Substitutions in a minibinder against plant profilin

The surface covered by the binder was formed by two helices of plant profilin, one near each end of the chain, together with their adjoining loops. It offered exposed tyrosine rings and aliphatic side chains, interspersed with polar groups. The binder was a 68-residue miniprotein that presented its first two helices to this surface.

Target sequence: MSWDGYIDSYLMCALPSGQLKSAGIIGLDGVVWARSENFPDLSEAEVQSLIGGFKDEKTLSESGLKLGGVKYMLVQGDQGVVIRAKKGPGLSPKGGATIKKTATALIIGLYEDPVQHSDCNVVVEQLGDYLIQQSY

Starting binder: QLSEAELAAGLLDLFRERMRELGRKLSDGEKETLRRMRAEFERMRKRSKNKKAFDELIARIDRALREQ

In silico complex, binder last:
């Protein structure tokens, strides 16, 4: 219930380069804790592939990931806790994703131009760091 | 597991910390975000056993908006 506040008031707040397209917080068991209205429905296969990608960066780099059927290609992974990705070639509008993994959840931010990847990274990773600090 | 009051406090703390890092006055969008938080905290206060915690959070928001 109050998890909606983290979506609506923190992740979806105005950033220097604009507002994220959508955001979600999903438990590693696949249960959605909160999401913005326009956050895509992730299939169970997409969630499991994402979790597996934190453990297997090579396969993630070669195959990319799908979120709501939209293809993203890995730009950078960081020690199994962050995935930073951009929409696959040919997709419009251009954009990307930041996914932060905690012990219990995935914090996901999706952005499109003109929103900068660094602004998306900052808010998603800061919320993830806070949740880790709270033992999530 | 965090209580509703603890989640609300964390949300406000995260938002205020980010604003401090930017080192500027609140934009109109940021003020509107604080007003939405305030409305949510009022709703949570109505059903909460810990009304004092929400009163303190609401007072923090009011102070932040007044200082602009």

All structures and changes in binding described here were computed, and none was measured. Each variant was compared with the parent sequence, meaning the best design up to that point.

At the outset, the binder's Leu2, in the loop before its first helix, lay against Gln134 and Tyr136 of the target. Along that helix, Leu7, Leu11 and Leu14 gathered around the target's Tyr6, while Arg18 and Glu21 made hydrogen bonds farther on. From the second helix, Thr33 touched the target's Ser9.

The binder with p.Glu6Gln was predicted to bind about as avidly as the parent sequence. This first-helix residue only grazed the target's Tyr130 as either the acid or the amide, so its charge seemed to matter little. The substitution was not kept.

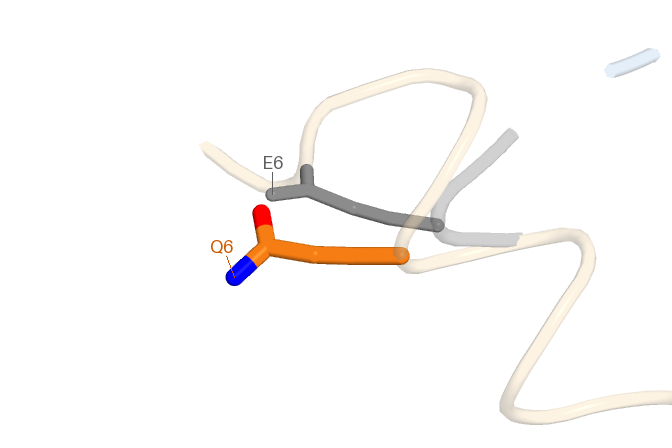
The site of p.Glu6Gln, with no target residue near enough to draw; close-ups show the old side chain in gray, the new one in orange and target residues in blue. Dashes in these pictures mark polar contacts in a single prediction; the text counts only contacts that most of the models share.

The binder was next changed by p.Leu7Met + p.Leu14Met + p.Thr33Ser + p.Arg36Lys, and the computed result was enhanced binding. In the first helix, Met7 kept the leucine's contacts with the target's Trp3 and Tyr6 and added Met1. Met14 stayed among the target's Tyr6, Tyr10 and Tyr130 and also reached Leu127. In the second helix, Ser33 touched the target more lightly than threonine had, and neither residue at 36 made a lasting contact. The binder's Leu2 lost a backbone hydrogen bond to the target's Tyr136. Flexible methionines may have followed the surface more closely, but no one substitution could be credited. All four passed into the new parent sequence.

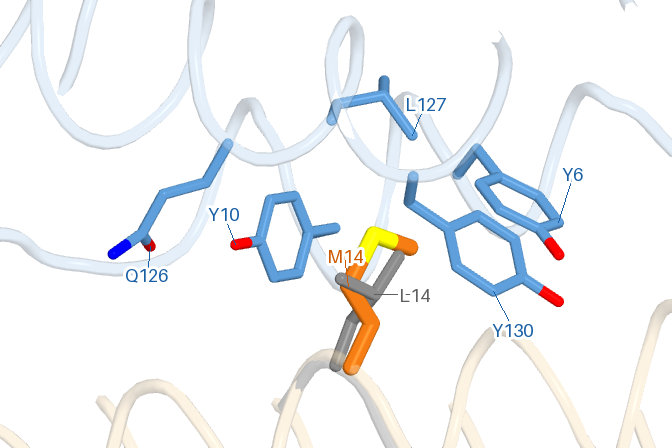
The p.Leu14Met substitution with target residues Tyr6, Tyr10, Gln126, Leu127 and Tyr130.

For p.Met14Trp against the parent sequence, predicted binding was far weaker. Methionine had fitted between the target's tyrosines and Leu127, whereas the variant could not be placed reliably on the target. A broad, rigid indole was probably too much for that space, and Met14 stayed.

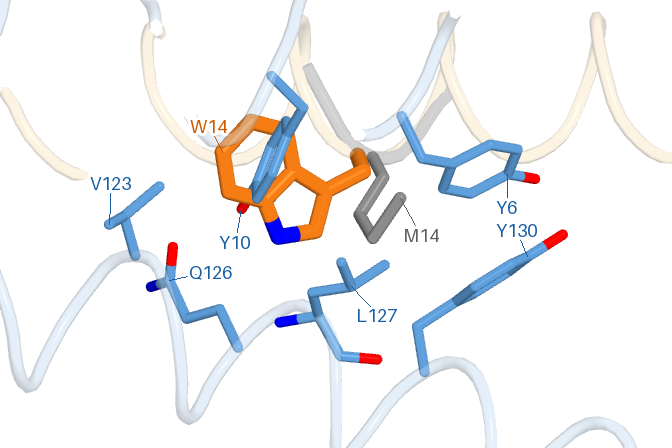
The p.Met14Trp variant laid onto the earlier pose, with the target's Tyr6, Tyr10, Leu127 and Tyr130.

The modelled affinity of p.Met37Phe came out far behind that of the parent sequence. Met37, in the second helix, had rested against the target's Ser9, and with phenylalanine the complex had no dependable arrangement. The contacts did not explain why, and the parent sequence was unchanged.

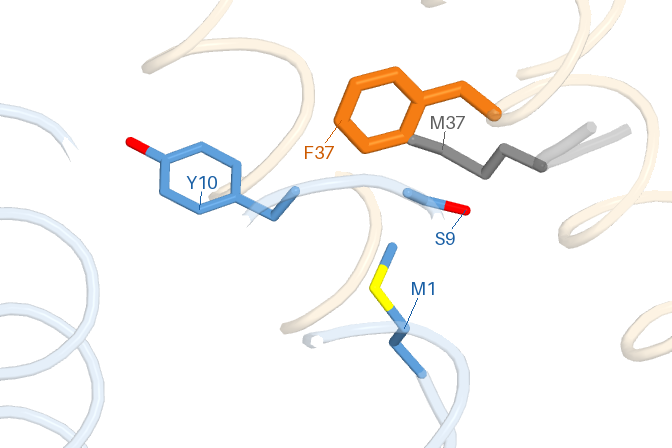
The p.Met37Phe substitution with target residues Met1, Ser9 and Tyr10.

With p.Met14Ser, the binder was expected to bind much less avidly than the parent sequence, and it was set aside. No convincing bound position emerged. Serine was presumably too short and polar to cover the target's tyrosines and Leu127. Taken with the tryptophan result, this suggested that the site needed a hydrophobic side chain of moderate size.

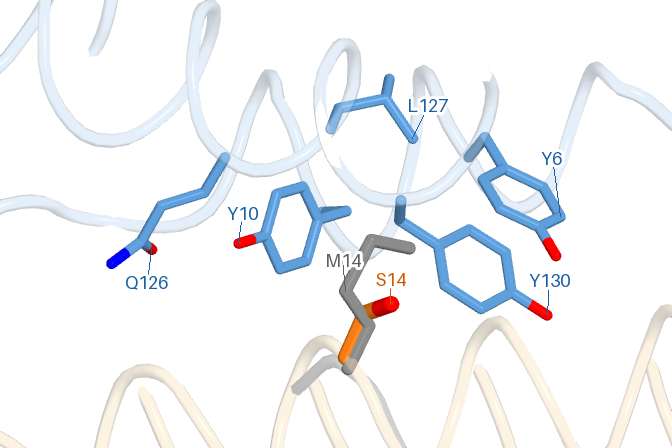
The p.Met14Ser variant laid onto the earlier pose, with the target's Tyr6, Tyr10, Leu127 and Tyr130.

When p.Glu21Lys was introduced, what followed was a predicted enhancement of binding. The first-helix glutamate had hydrogen-bonded to the target's Gln126, and lysine made no persistent contact in its place. The gains came elsewhere: the backbone of the binder's Met14 bonded to Gln126, Arg18 met the target's Val122, and Ser33 bonded to the backbone of the target's Ala14. Giving up one hydrogen bond apparently let the binder settle better, and the charge reversal may also have suited this acidic target. Lys21 was carried forward.

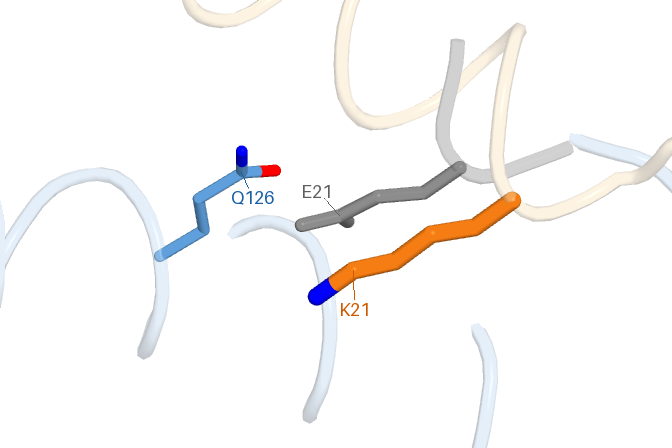
The p.Glu21Lys substitution beside the target's Gln126.

Set against this parent sequence, p.Leu22Gln was computed to bind more weakly. Leu22, in the first helix, had lain against the target's Pro16, which glutamine only brushed. The binder's Arg18 gained contact with the target's Tyr10, but the interactions that had arrived with Lys21 disappeared. A nonpolar partner for the proline ring probably helped hold this end of the helix in place, and Leu22 was retained.

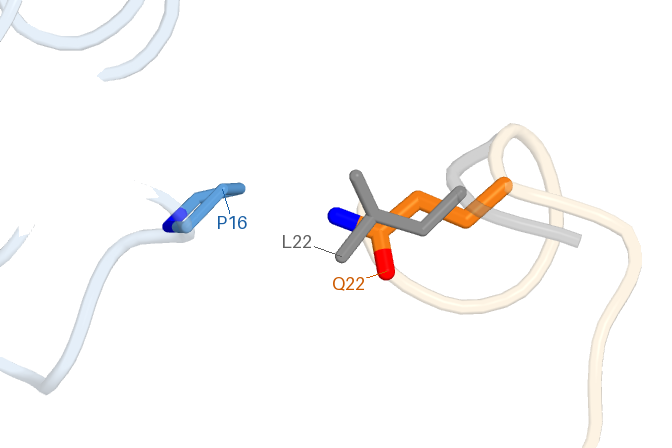
The p.Leu22Gln substitution beside the target's Pro16.

In predicted affinity, p.Arg18Ile fell far behind the parent sequence. Arginine had extended from the first helix to the target's Val122, while the isoleucine variant had no well-defined placement. A short, branched side chain lacks both arginine's reach and its hydrogen-bond donors, and either loss could have mattered. Arg18 remained.

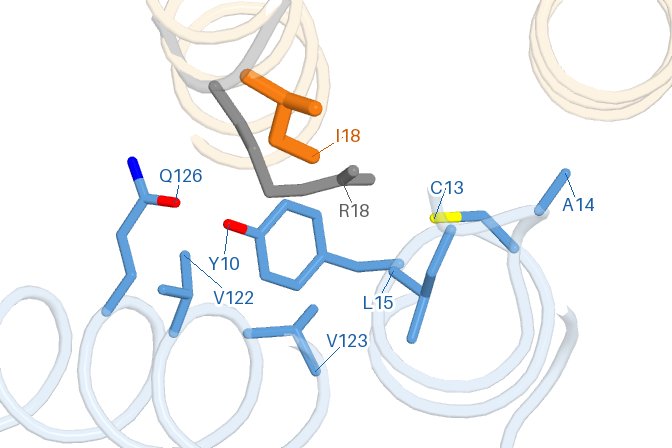
The p.Arg18Ile variant laid onto the earlier pose, with target residues including Tyr10, Val122, Val123 and Gln126.

The binder with p.Met37Phe, now made alongside Lys21, was expected to bind about as avidly as the parent sequence. The ring kept methionine's contact with the target's Ser9 and added Met1 and Tyr10. Meanwhile the binder's Met7 exchanged the target's Met1 and Trp3 for Tyr130 and Gln134, its Glu4 lost side-chain contact with Met1, and its Leu2 gained a backbone bond to Gln134. Gains and losses seemed to cancel, and the substitution was not adopted. Its effect evidently depended on the surrounding sequence.

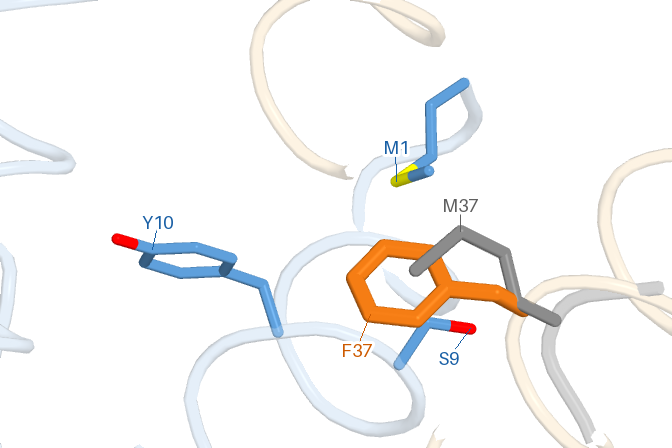
The p.Met37Phe substitution with the target's Met1, Ser9 and Tyr10.

Changing the binder by p.Leu2Gln impaired predicted binding. Leucine had lain against the target's Gln134 and Tyr136. Glutamine stayed with Gln134 and hydrogen-bonded to it and to Tyr130, but left Tyr136. The binder also lost the hydrogen bonds from its Glu4 and Met14 to the target's Met1 and Gln126, and the contact of its Arg18 with Val122. Exposed hydrogen bonds compete with water and probably did not repay those losses, so Leu2 stayed.

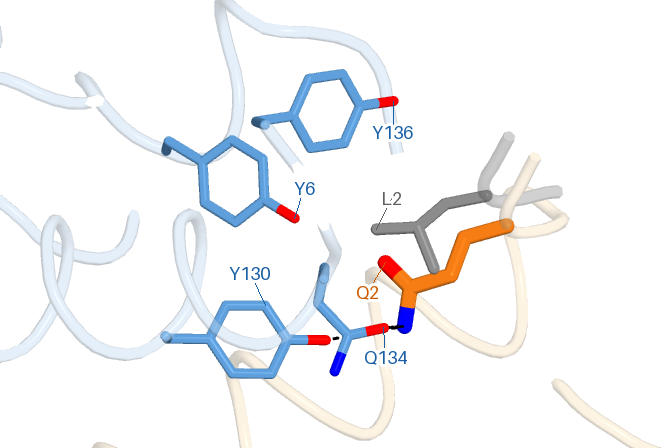
The p.Leu2Gln substitution with target residues Tyr6, Tyr130, Gln134 and Tyr136.

Compared with the parent sequence, p.Glu4Tyr was much weaker in modelled binding and was dropped. Glu4, early in the first helix, had touched the target's Met1 and hydrogen-bonded to its backbone. With tyrosine, no trustworthy complex was obtained. A carboxylate is a good acceptor for backbone NH groups, and the bulky phenol was probably a poor substitute beside the target's N terminus.

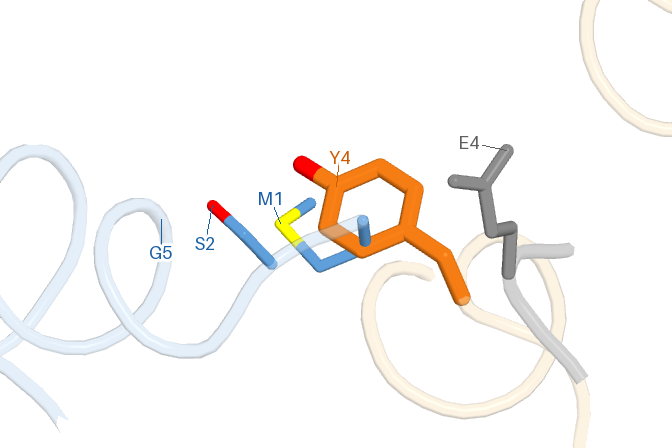
The p.Glu4Tyr variant laid onto the earlier pose, with the target's Met1, Ser2 and Gly5.

The computed affinity of p.Glu40Phe came out far ahead of the parent sequence. Glutamate, in the second helix, had only skimmed the target's Met1 and Ser9, whereas phenylalanine lay against Gly5 and Tyr6. Glycine leaves the face of a helix open, and a flat ring could plausibly cover that patch while meeting the neighboring tyrosine. The first helix adjusted too: the binder's Met7 left the target's Tyr6 and made a backbone bond to Tyr130, Glu4 moved its hydrogen bond from the target's Met1 to Ser2, and Gln1 came against the target's Tyr136. Phe40 joined the parent sequence.

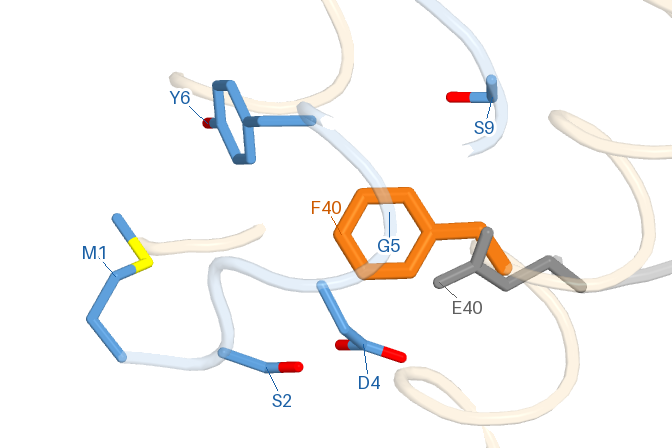
The p.Glu40Phe substitution with target residues including Asp4, Gly5, Tyr6 and Ser9.

A binder carrying p.Gln1Met + p.Glu6Met + p.Met14Tyr + p.Glu30Val was predicted to bind far less avidly than the parent sequence. Its Gln1 had hydrogen-bonded to the target's Tyr136, Met14 had contacted Tyr10 and Tyr130, and Glu6 and Glu30 had been marginal to the interface. The variant had no reliable placement. Tyrosine at 14 was a reasonable suspect, given the tryptophan result, but its effect was not isolated. None of the four was kept.

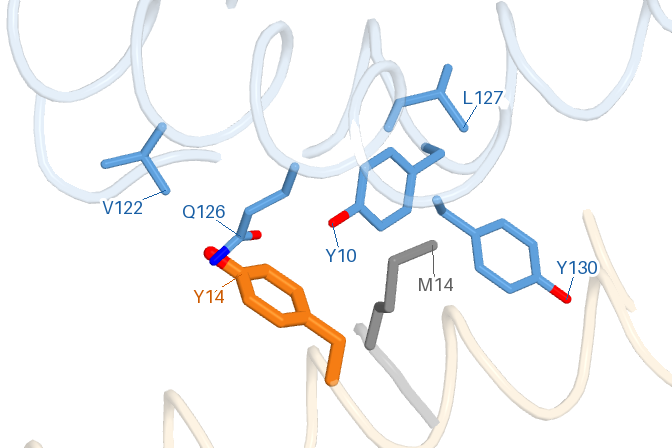
The p.Met14Tyr substitution, with the variant laid onto the earlier pose, near the target's Tyr10, Leu127 and Tyr130.

The binder was then altered by p.Gly10Ala + p.Leu11Met + p.Glu30Ser + p.Met37Val, with severe impairment of predicted binding. Leu11 had sat against the target's Tyr6 and Tyr10, and Met37 against Ser9, while Gly10 and Glu30 had lightly touched Tyr130 and Ala14, respectively. No convincing complex was found. Reshaping the central side chains of both helices may have spoiled the fit, although the cause could not be assigned. The parent sequence stood.

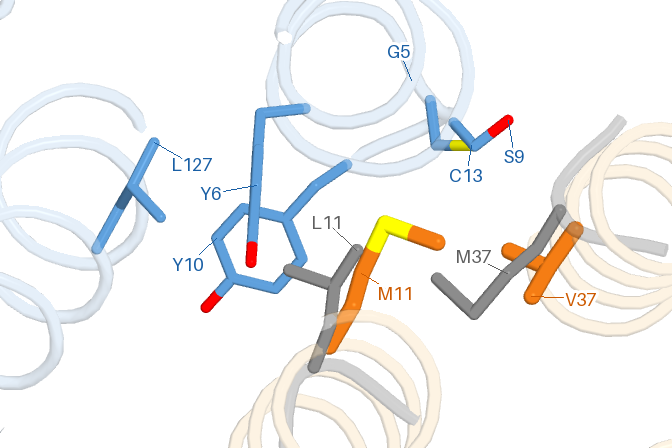
The p.Leu11Met and p.Met37Val substitutions with target residues including Tyr6, Ser9 and Tyr10.

For p.Ala8Trp versus the parent sequence, the prediction was far weaker binding. The first-helix alanine had made only glancing contact with the target's Tyr6, and the variant could not be positioned with confidence. That light contact evidently did not mean there was room for an indole, which may have crowded the target or the binder itself. Ala8 was retained.

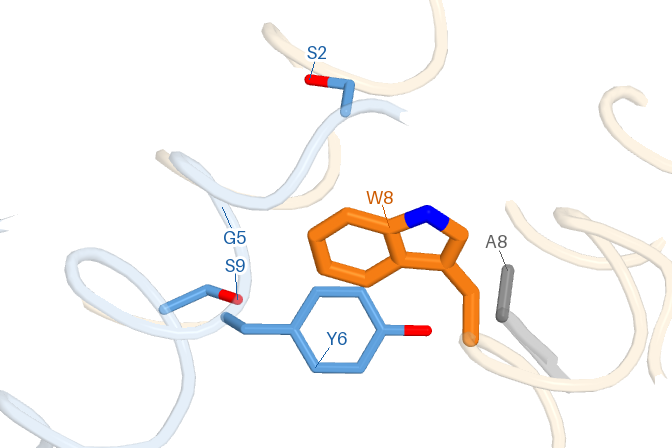
The p.Ala8Trp variant laid onto the earlier pose, with the target's Ser2, Gly5, Tyr6 and Ser9.

The expected affinity of p.Arg18Pro trailed far behind the parent sequence, and it too was discarded. Arg18 had been in loose contact with a stretch of the target that included Tyr10, Val122 and Gln126, and the proline variant gave no dependable complex. Like isoleucine, proline lacked the reach and polar tip, and it probably disturbed the helix as well.

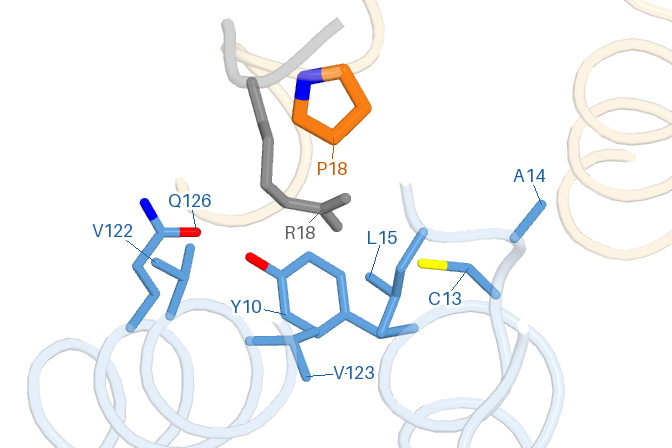
The p.Arg18Pro variant laid onto the earlier pose, with target residues including Tyr10, Val122, Val123 and Gln126.

With Lys21 and Phe40 both present, p.Met37Phe was predicted to bind more avidly than the parent sequence. The ring kept the contact with the target's Ser9 and added Tyr10. The binder's Leu11 gained the target's Tyr130, and Arg18 hydrogen-bonded to Tyr10 and Gln126, although Gln1, Met7 and Phe15 lost contact with the target's Tyr136, Tyr130 and Tyr10, respectively. The same substitution had earlier been very unfavorable and then neutral. Phe40, a helical turn away, may have established a position in which the second ring could help. Phe37 was kept.

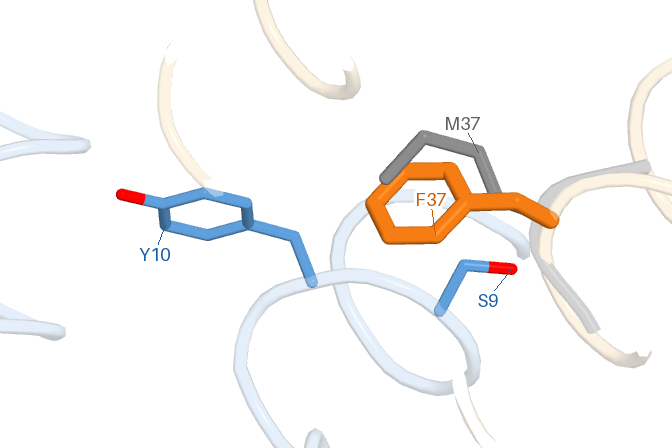
The p.Met37Phe substitution with the target's Ser9 and Tyr10.

This was the best design of the run. It had a confidently modelled interface and was predicted to bind far better than the starting binder.

Final binder: QLSEAEMAAGLLDMFRERMRKLGRKLSDGEKESLRKFRAFFERMRKRSKNKKAFDELIARIDRALREQ

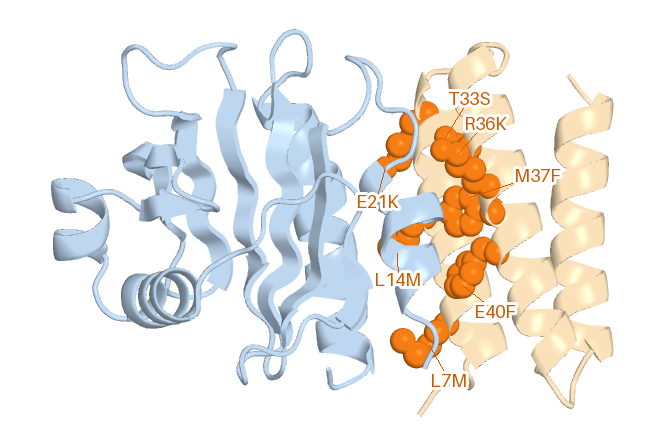
The whole final complex, with the target in pale blue, the binder in pale orange and side chains that differ from the start as orange spheres.

The predictions favored hydrophobic cover for the target's Tyr6, Tyr10 and Tyr130, supplied by the binder's Leu11 and a medium-sized side chain such as methionine at 14. From the second helix they favored phenylalanine at 40 over the target's Gly5 and Tyr6, and in its company another at 37 against Ser9 and Tyr10. Toward the edges, leucine was preferred to glutamine at binder positions 2 and 22, and Met7 covered the target's Met1, Gln134 and Tyr136.

Among the binder's polar residues, the predictions favored Arg18 reaching the target's Tyr10 and Gln126, Glu4 at the target's N-terminal backbone, and lysine over glutamate at 21. The binder's Arg43 also formed a salt bridge with the target's Asp4, and its Arg47 bonded to Ser2, though neither was varied. The computed outcomes argued against large rings at binder positions 4, 8 and 14, serine at 14, and isoleucine or proline at 18. They also argued against dismissing a substitution on the evidence of a single parent sequence.